# Mutating an antibody Fv against a Fremauxvirus nuclease

The target was a nuclease from Fremauxvirus, possibly just one domain of it.

Target sequence: MIENKWVTKVLKPRLKHMFPGCIIMKNDPNDNQGIPDITVVWGGTVAMLEAKKKATAKRQPNQEWYIDHCKHDLSIFAEVVYPENLDEVMDDLYDYFYH

Starting Fv: VH: QVQLVQSGAEVKKPGSSVKVSCKASGGEDSKFIVGWVRQAPGQGLEWVGSVIPVVGIANYARKFQGRVTITADKSSNIAYMELTSLRFEDTAVYYCARNNNDGGQGGEPHSGFYFNVWGQGTTVTVSS VL: QSALTQPPSASGSPGQSVTISCTGTYNDDGDYIGLSWYQQHAGKVPKLMIFEVNIRPSGVPDRFSGSKSGNTASLTVSGLQAEDEADYYCSSIDEEDLAWVFGGGTKLTVL

Folding the sequences together gives this model.
């Protein structure tokens, strides 16, 4: 399976560059069903990212619920990120962490 | 203003379990990290684990993996640390401590990883 | 897993400066995340003295300062006072996840 190469070679380096010293944790779906794959901890708060290989990648209903829950109930950043929207998501994440 | 108040001292037998509570009062924010740090008699500080209450994600030191569970109840502002299969060497003072980051002053953000509020400690004694 | 090495003791006379080191091992990266220093008087709870290498929390005297060079962090206590006699611990977070590590501690004696 090669989905992790985009995460390890592109996404994580980009996050470390924009948010120096951030901690990027891989979430365990067995402990929290629907939780996005990645928690980014920086600046005294957290953000959730679901990494996909492409815009049309399969989406799970419990992941969509979890992302919506983060945004509306917990007031934390949560997004699906893939190569085509990476720049847009990083801009939005920057506004979240720096504000 | 924020204070962390921990449950009282415990005396336990080897092989049993202990669950220590840590209640935050004044200015609770569930986004802050709650850590557990212990100190055996005459020894240094040792990180046990932590939890991010808003999302319920916990991390544990490898030494305690499989024996510790750290949880948080956002509605009550209480975090818990449960340690099972207790041994004599688990005798220690167990502290909860809270990370918070009020943001970088002057627009200079930083990673924000530190424990600036500490509970009073809970002594756990494991003896036969 | 990283480890943080501190000297077991340090000493100085009132008015002098003392520097306590904290050195990482196991990895050549040398970059500490969340590097902090804690003071603990005997029988008391730890108190945060420095975070992010060199930032003092409100209420910490400016005679406490932190720095880093390579994989060694330093806490410097200038204008040493009797009340500075305590144990000092450095800490940082493992680069791979949200896992804190504490140094073994340094007992600072004021002569």
């Amino acid at each position: 399976m090669i989905e992790n190469k985009w995460v390890t070679k592109v996404l994580k380096p980009r996050l470390k560059h924009m948010f120096p010293g951030c901690i990027i944790m891989k979430n365990d779906p067995n402990d929290n069903q629907g939780i996005p794959d990645i928690t980014v901890v920086w600046g005294g708060t957290v953000a959730m990212l679901e990494a996909k290989k492409k815009a049309t990648a399969k989406r799970q209903p419990n992941q969509e619920w979890y992302i919506d829950h983060c945004k509306h109930d917990l007031s934390i950043f949560a997004e699906v990120v893939y190569p085509e929207n990476l720049d847009e998501v990083m801009d939005d994440l920057y506004d979240y962490f720096y504000h | 203003q924020v204070q962390l108040v921990q449950s009282g001292a415990e005396v336990k037998k080897p092989g049993s379990s202990v669950k220590v509570s840590c209640k935050a009062s004044g200015g609770e924010d569930s986004k802050f990290i709650v850590g557990w740090v212990r100190q055996a008699p005459g020894q240094g500080l040792e990180w046990v684990g932590s939890v991010i209450p808003v999302v319920g994600i916990a991390n544990y030191a490898r030494k305690f993996q499989g024996r510790v569970t750290i949880t948080a109840d956002k509605s009550s502002n209480i975090a818990y640390m449960e340690l099972t299969s207790l041994r004599f060497e688990d005798t220690a003072v167990y502290y909860c401590a809270r990370n918070n980051n009020d943001g970088g002053q002057g627009g200079e953000p930083h990673s924000g990883f530190y424990f600036n509020v500490w509970g009073q400690g809970t002594t756990v004694t494991v003896s036969s | 897993q990283s480890a943080l090495t501190q000297p077991p003791s340090a000493s100085g006379s009132p008015g002098q400066s003392v520097t306590i080191s904290c050195t990482g091992t196991y990895n050549d990266d040398g970059d500490y995340i969340g590097l902090s220093w804690y003071q603990q008087h005997a029988g008391k709870v730890p108190k945060l003295m420095i975070f992010e290498v060199n930032i003092r929390p409100s209420g910490v005297p400016d005679r406490f300062s932190g720095s880093k060079s390579g994989n060694t962090a330093s806490l410097t206590v200038s204008g040493l006072q009797a009340e500075d006699e305590a144990d000092y611990y450095c800490s940082s977070i493992d680069e791979e996840d949200l896992a804190w590590v504490f140094g073994g501690g340094t007992k600072l004696t004021v002569l």

The site spanned strand residues such as I23, V41, V46 and M48, loops including G43–G44 and S75–I76, and neighboring helices. Target residues have no prefix, while H: and L: mark the antibody's heavy and light chains, each numbered sequentially. All structures and binding effects were computed, and however plausible, none was measured. Each candidate was built on and compared with the incumbent, the best design so far.

## H:I52V/L:D94N

Against the target, H:I52V/L:D94N was predicted to perform worse than the starting design. H:V52 still packed against V46 with one carbon fewer, while L:N94 lost the aspartate's faint contact with I23. Thinner packing may have contributed, but neither mutation was isolated.

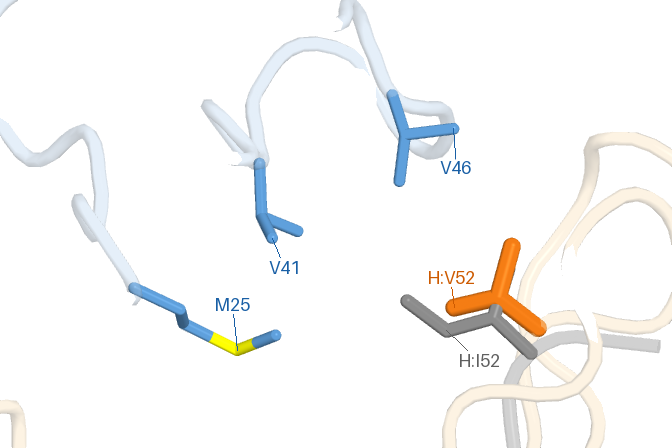
H:I52V near M25, V41 and V46, with the old side chain gray, the new one orange and target residues blue. Throughout, dashed lines are the polar contacts of just the one model drawn; the discussion ignores those that don't recur across predictions.

## H:S111Y

There was reason to expect that H:S111Y would weaken binding. In CDR-H3, serine had rested on G21 and formed a backbone hydrogen bond with G43. Tyrosine exchanged both for packing on W42, while H:P109 lost W42 and H:H110 its bond to G43. The ring probably crowded the loop out of register.

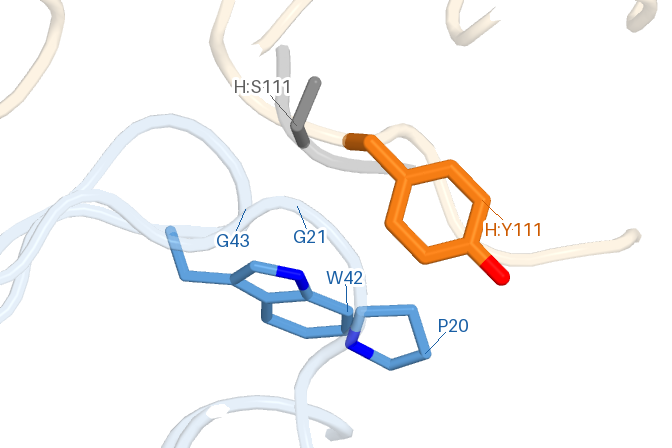
H:S111Y with P20, G21, W42 and G43.

## H:N101R/L:D97V

Following H:N101R/L:D97V, the Fv was predicted to bind more tightly and became the incumbent. H:N101 had brushed G43 and G44, whereas the longer arginine brushed G43 and F97. L:V97 lost a marginal contact with I23. Such faint contacts did not explain the gain.

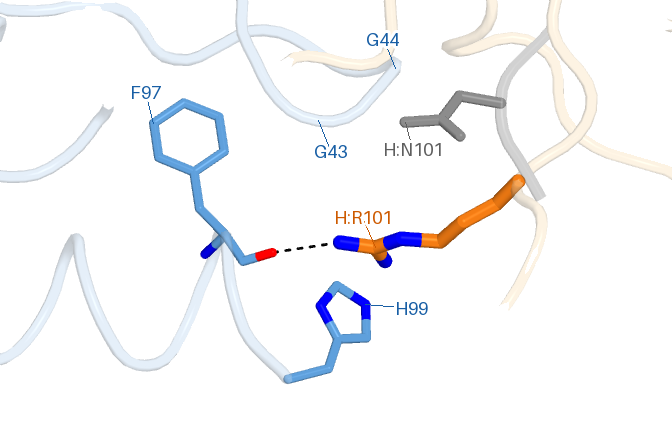
H:N101R with G43, G44, F97 and H99.

## H:F32L/H:G112V

The computed effect of H:F32L/H:G112V was unfavorable for binding. Leucine retained the phenylalanine's contact with G44. H:V112 pressed against G43 and G44, which glycine had only grazed, and H:S111 lost its backbone bond to G43. Added bulk may have disturbed the close approach of the two backbones.

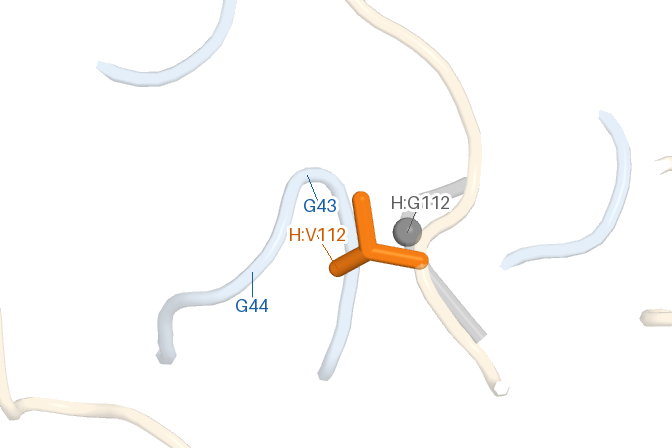
H:G112V with G43 and G44.

## H:V54Y/H:V55R

With H:V54Y/H:V55R, predicted binding weakened sharply. The two CDR-H2 valines had covered L74, I76 and M48. In a different pose, both replacements contacted H99, and arginine also reached T45 and the backbone of Y96 and F97. The hydrophobic patch apparently could not accommodate this large, more polar pair.

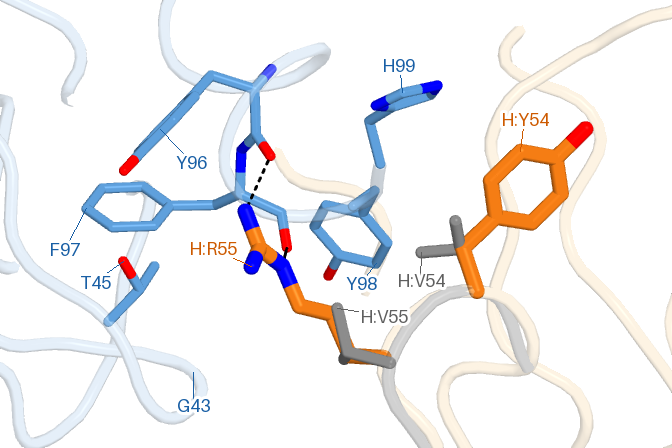
H:V54Y/H:V55R with G43, T45 and Y96–H99, the old binder overlaid on the new pose.

## H:V55T/H:F113Y

The H:V55T/H:F113Y variant was predicted to perform worse than the incumbent. Threonine stayed on M48. H:F113 had packed against I23 and V41; tyrosine kept I23 and hydrogen-bonded to the backbone of G21, I23 and V41. However, H:V54 lost L74, and L:I33 and L:I93 lost I23, perhaps outweighing the new bonds.

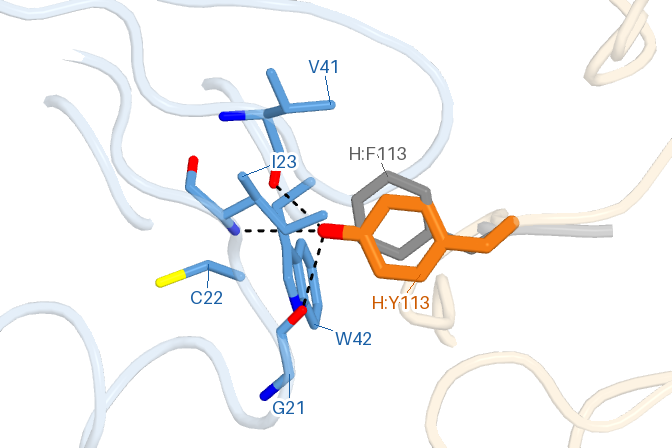
H:F113Y with G21, C22, I23, V41 and W42.

## H:F32P/L:I93V

H:F32P/L:I93V was expected to make binding neither stronger nor weaker, so the incumbent stayed. The smaller side chains only grazed G44 and I23, respectively, where their predecessors had packed, and H:K31 lost its hydrogen bond to S75. These particular contacts seemed to tolerate some loosening.

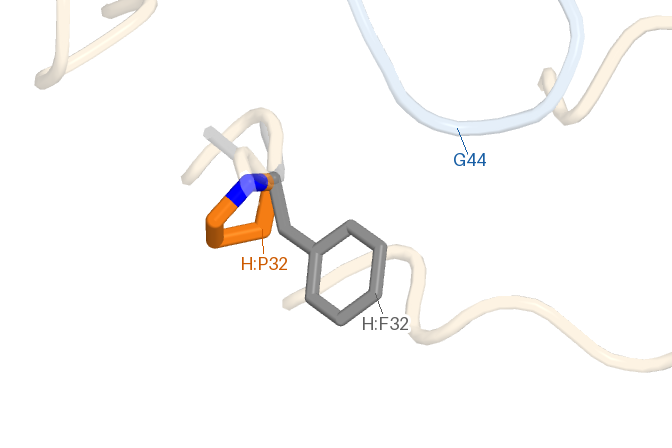
H:F32P beside G44.

## H:V55M/H:R101S

Following H:V55M/H:R101S, the Fv was predicted to bind less tightly. Methionine extended beyond M48 to I35, Y66 and I76, but serine lost the arginine's light contacts with G43 and F97. H:S111 gained a backbone bond to G44, while L:I93 left I23. Broader packing at H:55 did not secure an improvement.

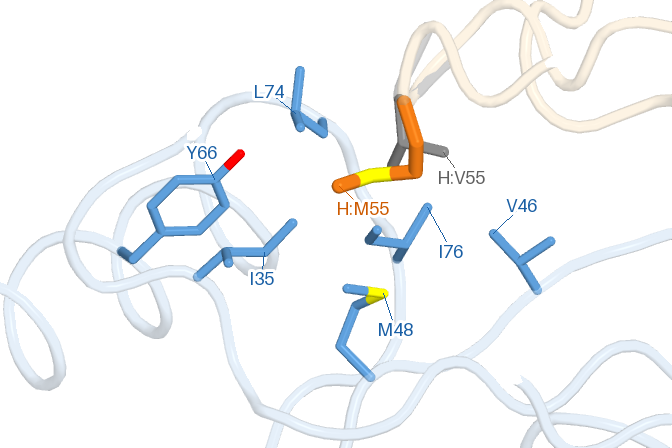
H:V55M with I35, V46, M48, Y66, L74 and I76.

## H:F113N/L:D94T

H:F113N/L:D94T had a favorable predicted effect on binding, and this candidate became the incumbent. Asparagine kept I23, gave up V41 and hydrogen-bonded to the G21 backbone; L:T94 grazed I23 as aspartate had. H:I33 took over V41, L:I33 lost I23, and L:E95 gained a salt bridge with K16. Tyrosine had also bonded to G21, so the amide's compactness or the accompanying changes may have mattered more than that bond.

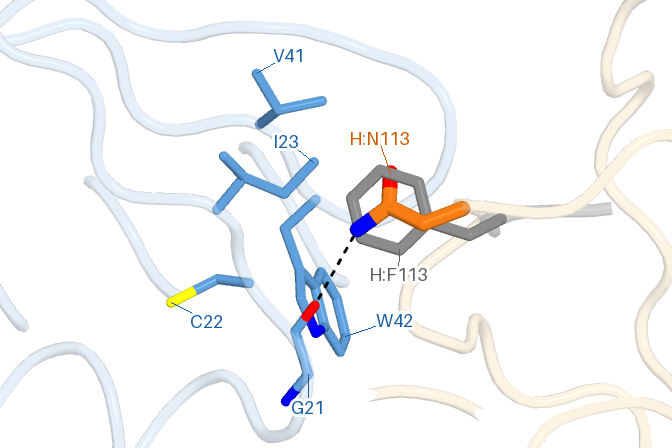
H:F113N with G21, C22, I23, V41 and W42.

## H:V55I

With H:V55I, modelled binding held steady, and the valine was retained. Both side chains were branched and hydrophobic, and both packed on M48. The extra carbon seemed to fit without adding anything useful.

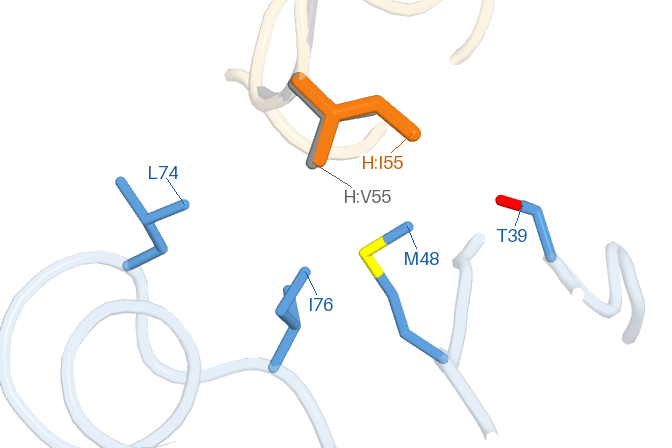
H:V55I with T39, M48, L74 and I76.

## H:V54F/H:S111Y

Against the target, H:V54F/H:S111Y was predicted to perform far worse than the incumbent. The pose shifted: H:F54 met T45 instead of L74 and I76, and H:K31 left S75 and I76. H:Y111 contacted W42 and G43 but lost the serine's G21 contact. As before, aromatic rings seemed too bulky at these positions.

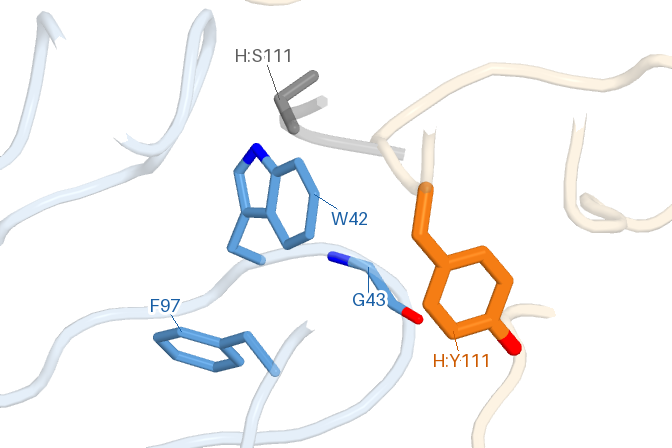
H:S111Y with W42, G43 and F97, the old binder overlaid on the new pose.

## L:I93E/L:L98V

There was reason to expect much weaker binding from L:I93E/L:L98V. The two CDR-L3 positions still packed on I23 and M25, respectively, but glutamate placed a charge against a hydrophobic side chain, probably at a desolvation cost. Across the interface, H:P109 lost W42 and H:H110 its backbone bond to G43.

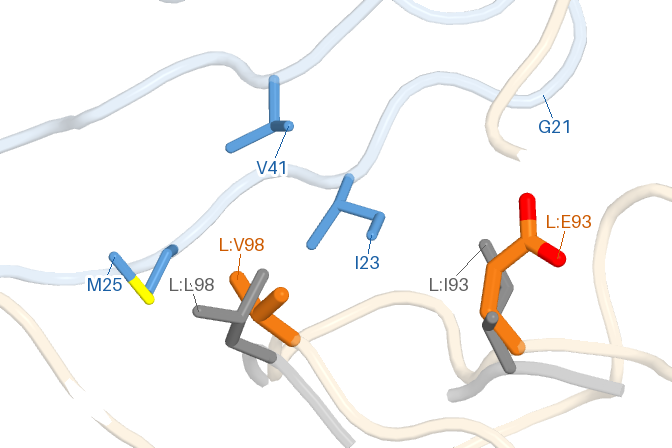
L:I93E/L:L98V with G21, I23, M25 and V41.

## H:N100G

Following H:N100G, the Fv was predicted to bind more tightly and replaced the incumbent. Asparagine had made no stable target contact, and glycine only brushed G43 and G44, while L:L98 lost its packing on M25. Direct contacts did not account for the gain; glycine may have let CDR-H3 settle more comfortably.

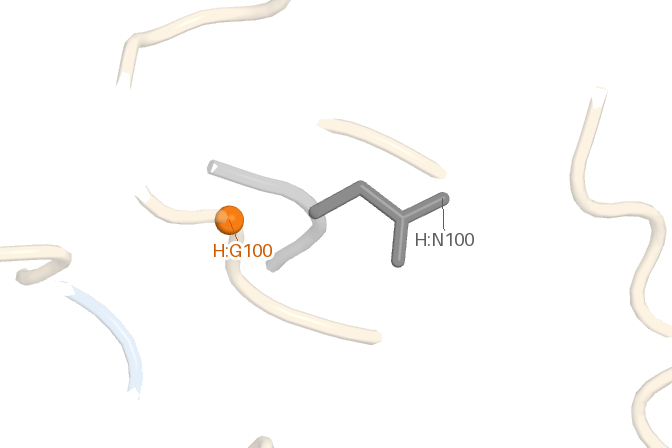
H:N100G, with no target residue near enough to be drawn.

## H:I57L/L:I93P

The computed effect of H:I57L/L:I93P on binding was unfavorable. Leucine packed on M25, which isoleucine had only skimmed, but proline lost the contact with I23. L:E95 lost both its K16 salt bridge and its backbone bond with I24, suggesting that proline had reshaped CDR-L3.

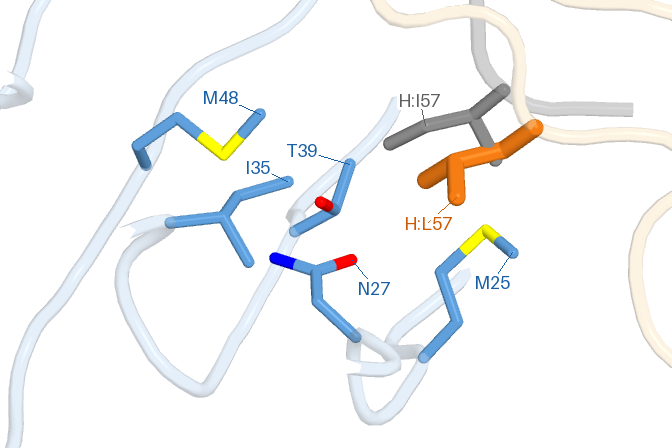
H:I57L with M25, N27, I35, T39 and M48.

## H:K31D/L:V97W

With H:K31D/L:V97W, predicted binding fell steeply. In CDR-H1, lysine had lain against T45, S75 and I76 and bonded to the S75 backbone; the short, acidic aspartate only grazed G44 and T45. Tryptophan made no lasting contact where valine had brushed I23 and M25. The pose shifted, and H:R101 lost the backbone bonds to G43 and F97 that it made in the incumbent.

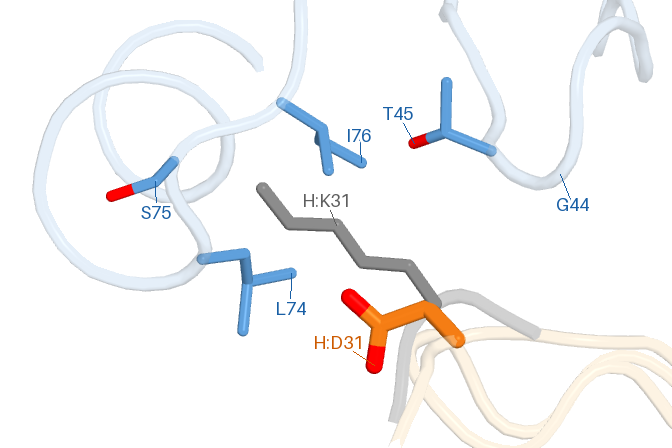
H:K31D with G44, T45, L74, S75 and I76.

## H:I57P/H:G100I

The H:I57P/H:G100I variant was predicted to perform far worse than the incumbent. Proline met D31 instead of skimming the surface around M25 and M48, and H:V55 left M48. Isoleucine lost the glycine's faint contacts with G43 and G44, and H:R101 lost its G43 bond. Both mutations restricted backbone freedom, and either could have strained its loop.

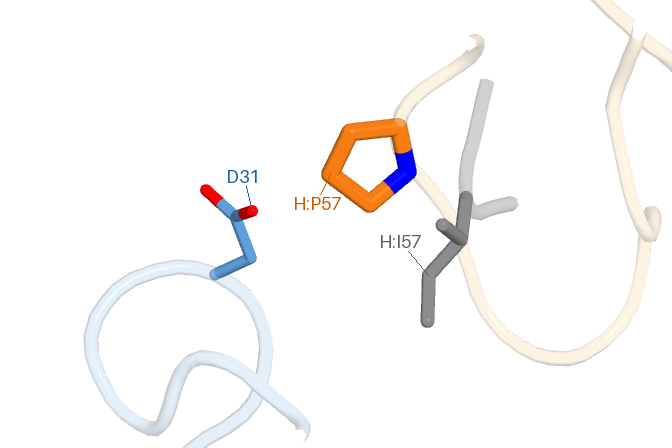
H:I57P with target D31, the old binder overlaid on the new pose.

## The final design and the target's preferences

The best design carried H:N100G/H:N101R/H:F113N/L:D94T/L:D97V. It was predicted to bind far better than the starting Fv, with a confidently modelled interface.

Final Fv: VH: QVQLVQSGAEVKKPGSSVKVSCKASGGEDSKFIVGWVRQAPGQGLEWVGSVIPVVGIANYARKFQGRVTITADKSSNIAYMELTSLRFEDTAVYYCARNGRDGGQGGEPHSGNYFNVWGQGTTVTVSS VL: QSALTQPPSASGSPGQSVTISCTGTYNDDGDYIGLSWYQQHAGKVPKLMIFEVNIRPSGVPDRFSGSKSGNTASLTVSGLQAEDEADYYCSSITEEVLAWVFGGGTKLTVL

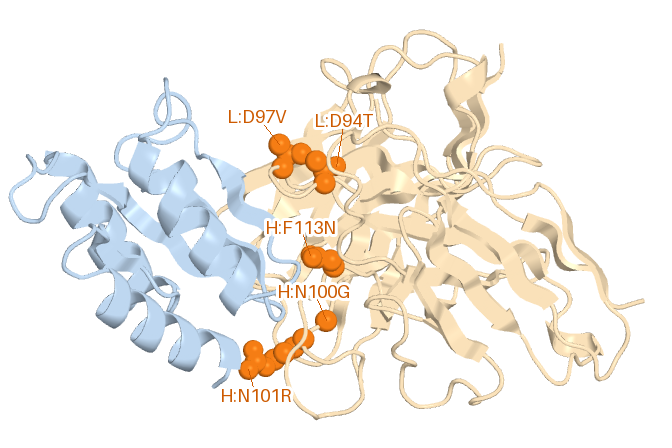
The final complex, with the target pale blue, the binder pale orange and side chains that differ from the start as orange spheres.

The predictions favored a CDR-H3 lying close against the target's backbone. H:H110 and H:S111 paired with G43, H:R101 bonded to G43 and F97, H:N113 bonded to G21, and H:P109 packed on W42 and Y98. Glycine at H:100 and serine at H:111 had the most direct support, since both positions were tested alone.

Around that loop, the models favored modest aliphatic side chains: H:I52 on V46, H:V54 on L74 and I76, valine or isoleucine at H:55 on M48, and isoleucine or valine at L:93 beside I23. Charged residues served at the edges, with H:K31 reaching S75, and L:E95 and L:E96 pairing with K16 and K12.

The clearest feature to avoid was an aromatic ring at H:111. The predictions also disfavored large residues at H:54, branching at H:100 or H:112, acids at H:31 or L:93, and proline at H:57 or L:93, although these were tested only in pairs. Additional contacts generally failed to pay when they came at the expense of the existing pose or its backbone bonds.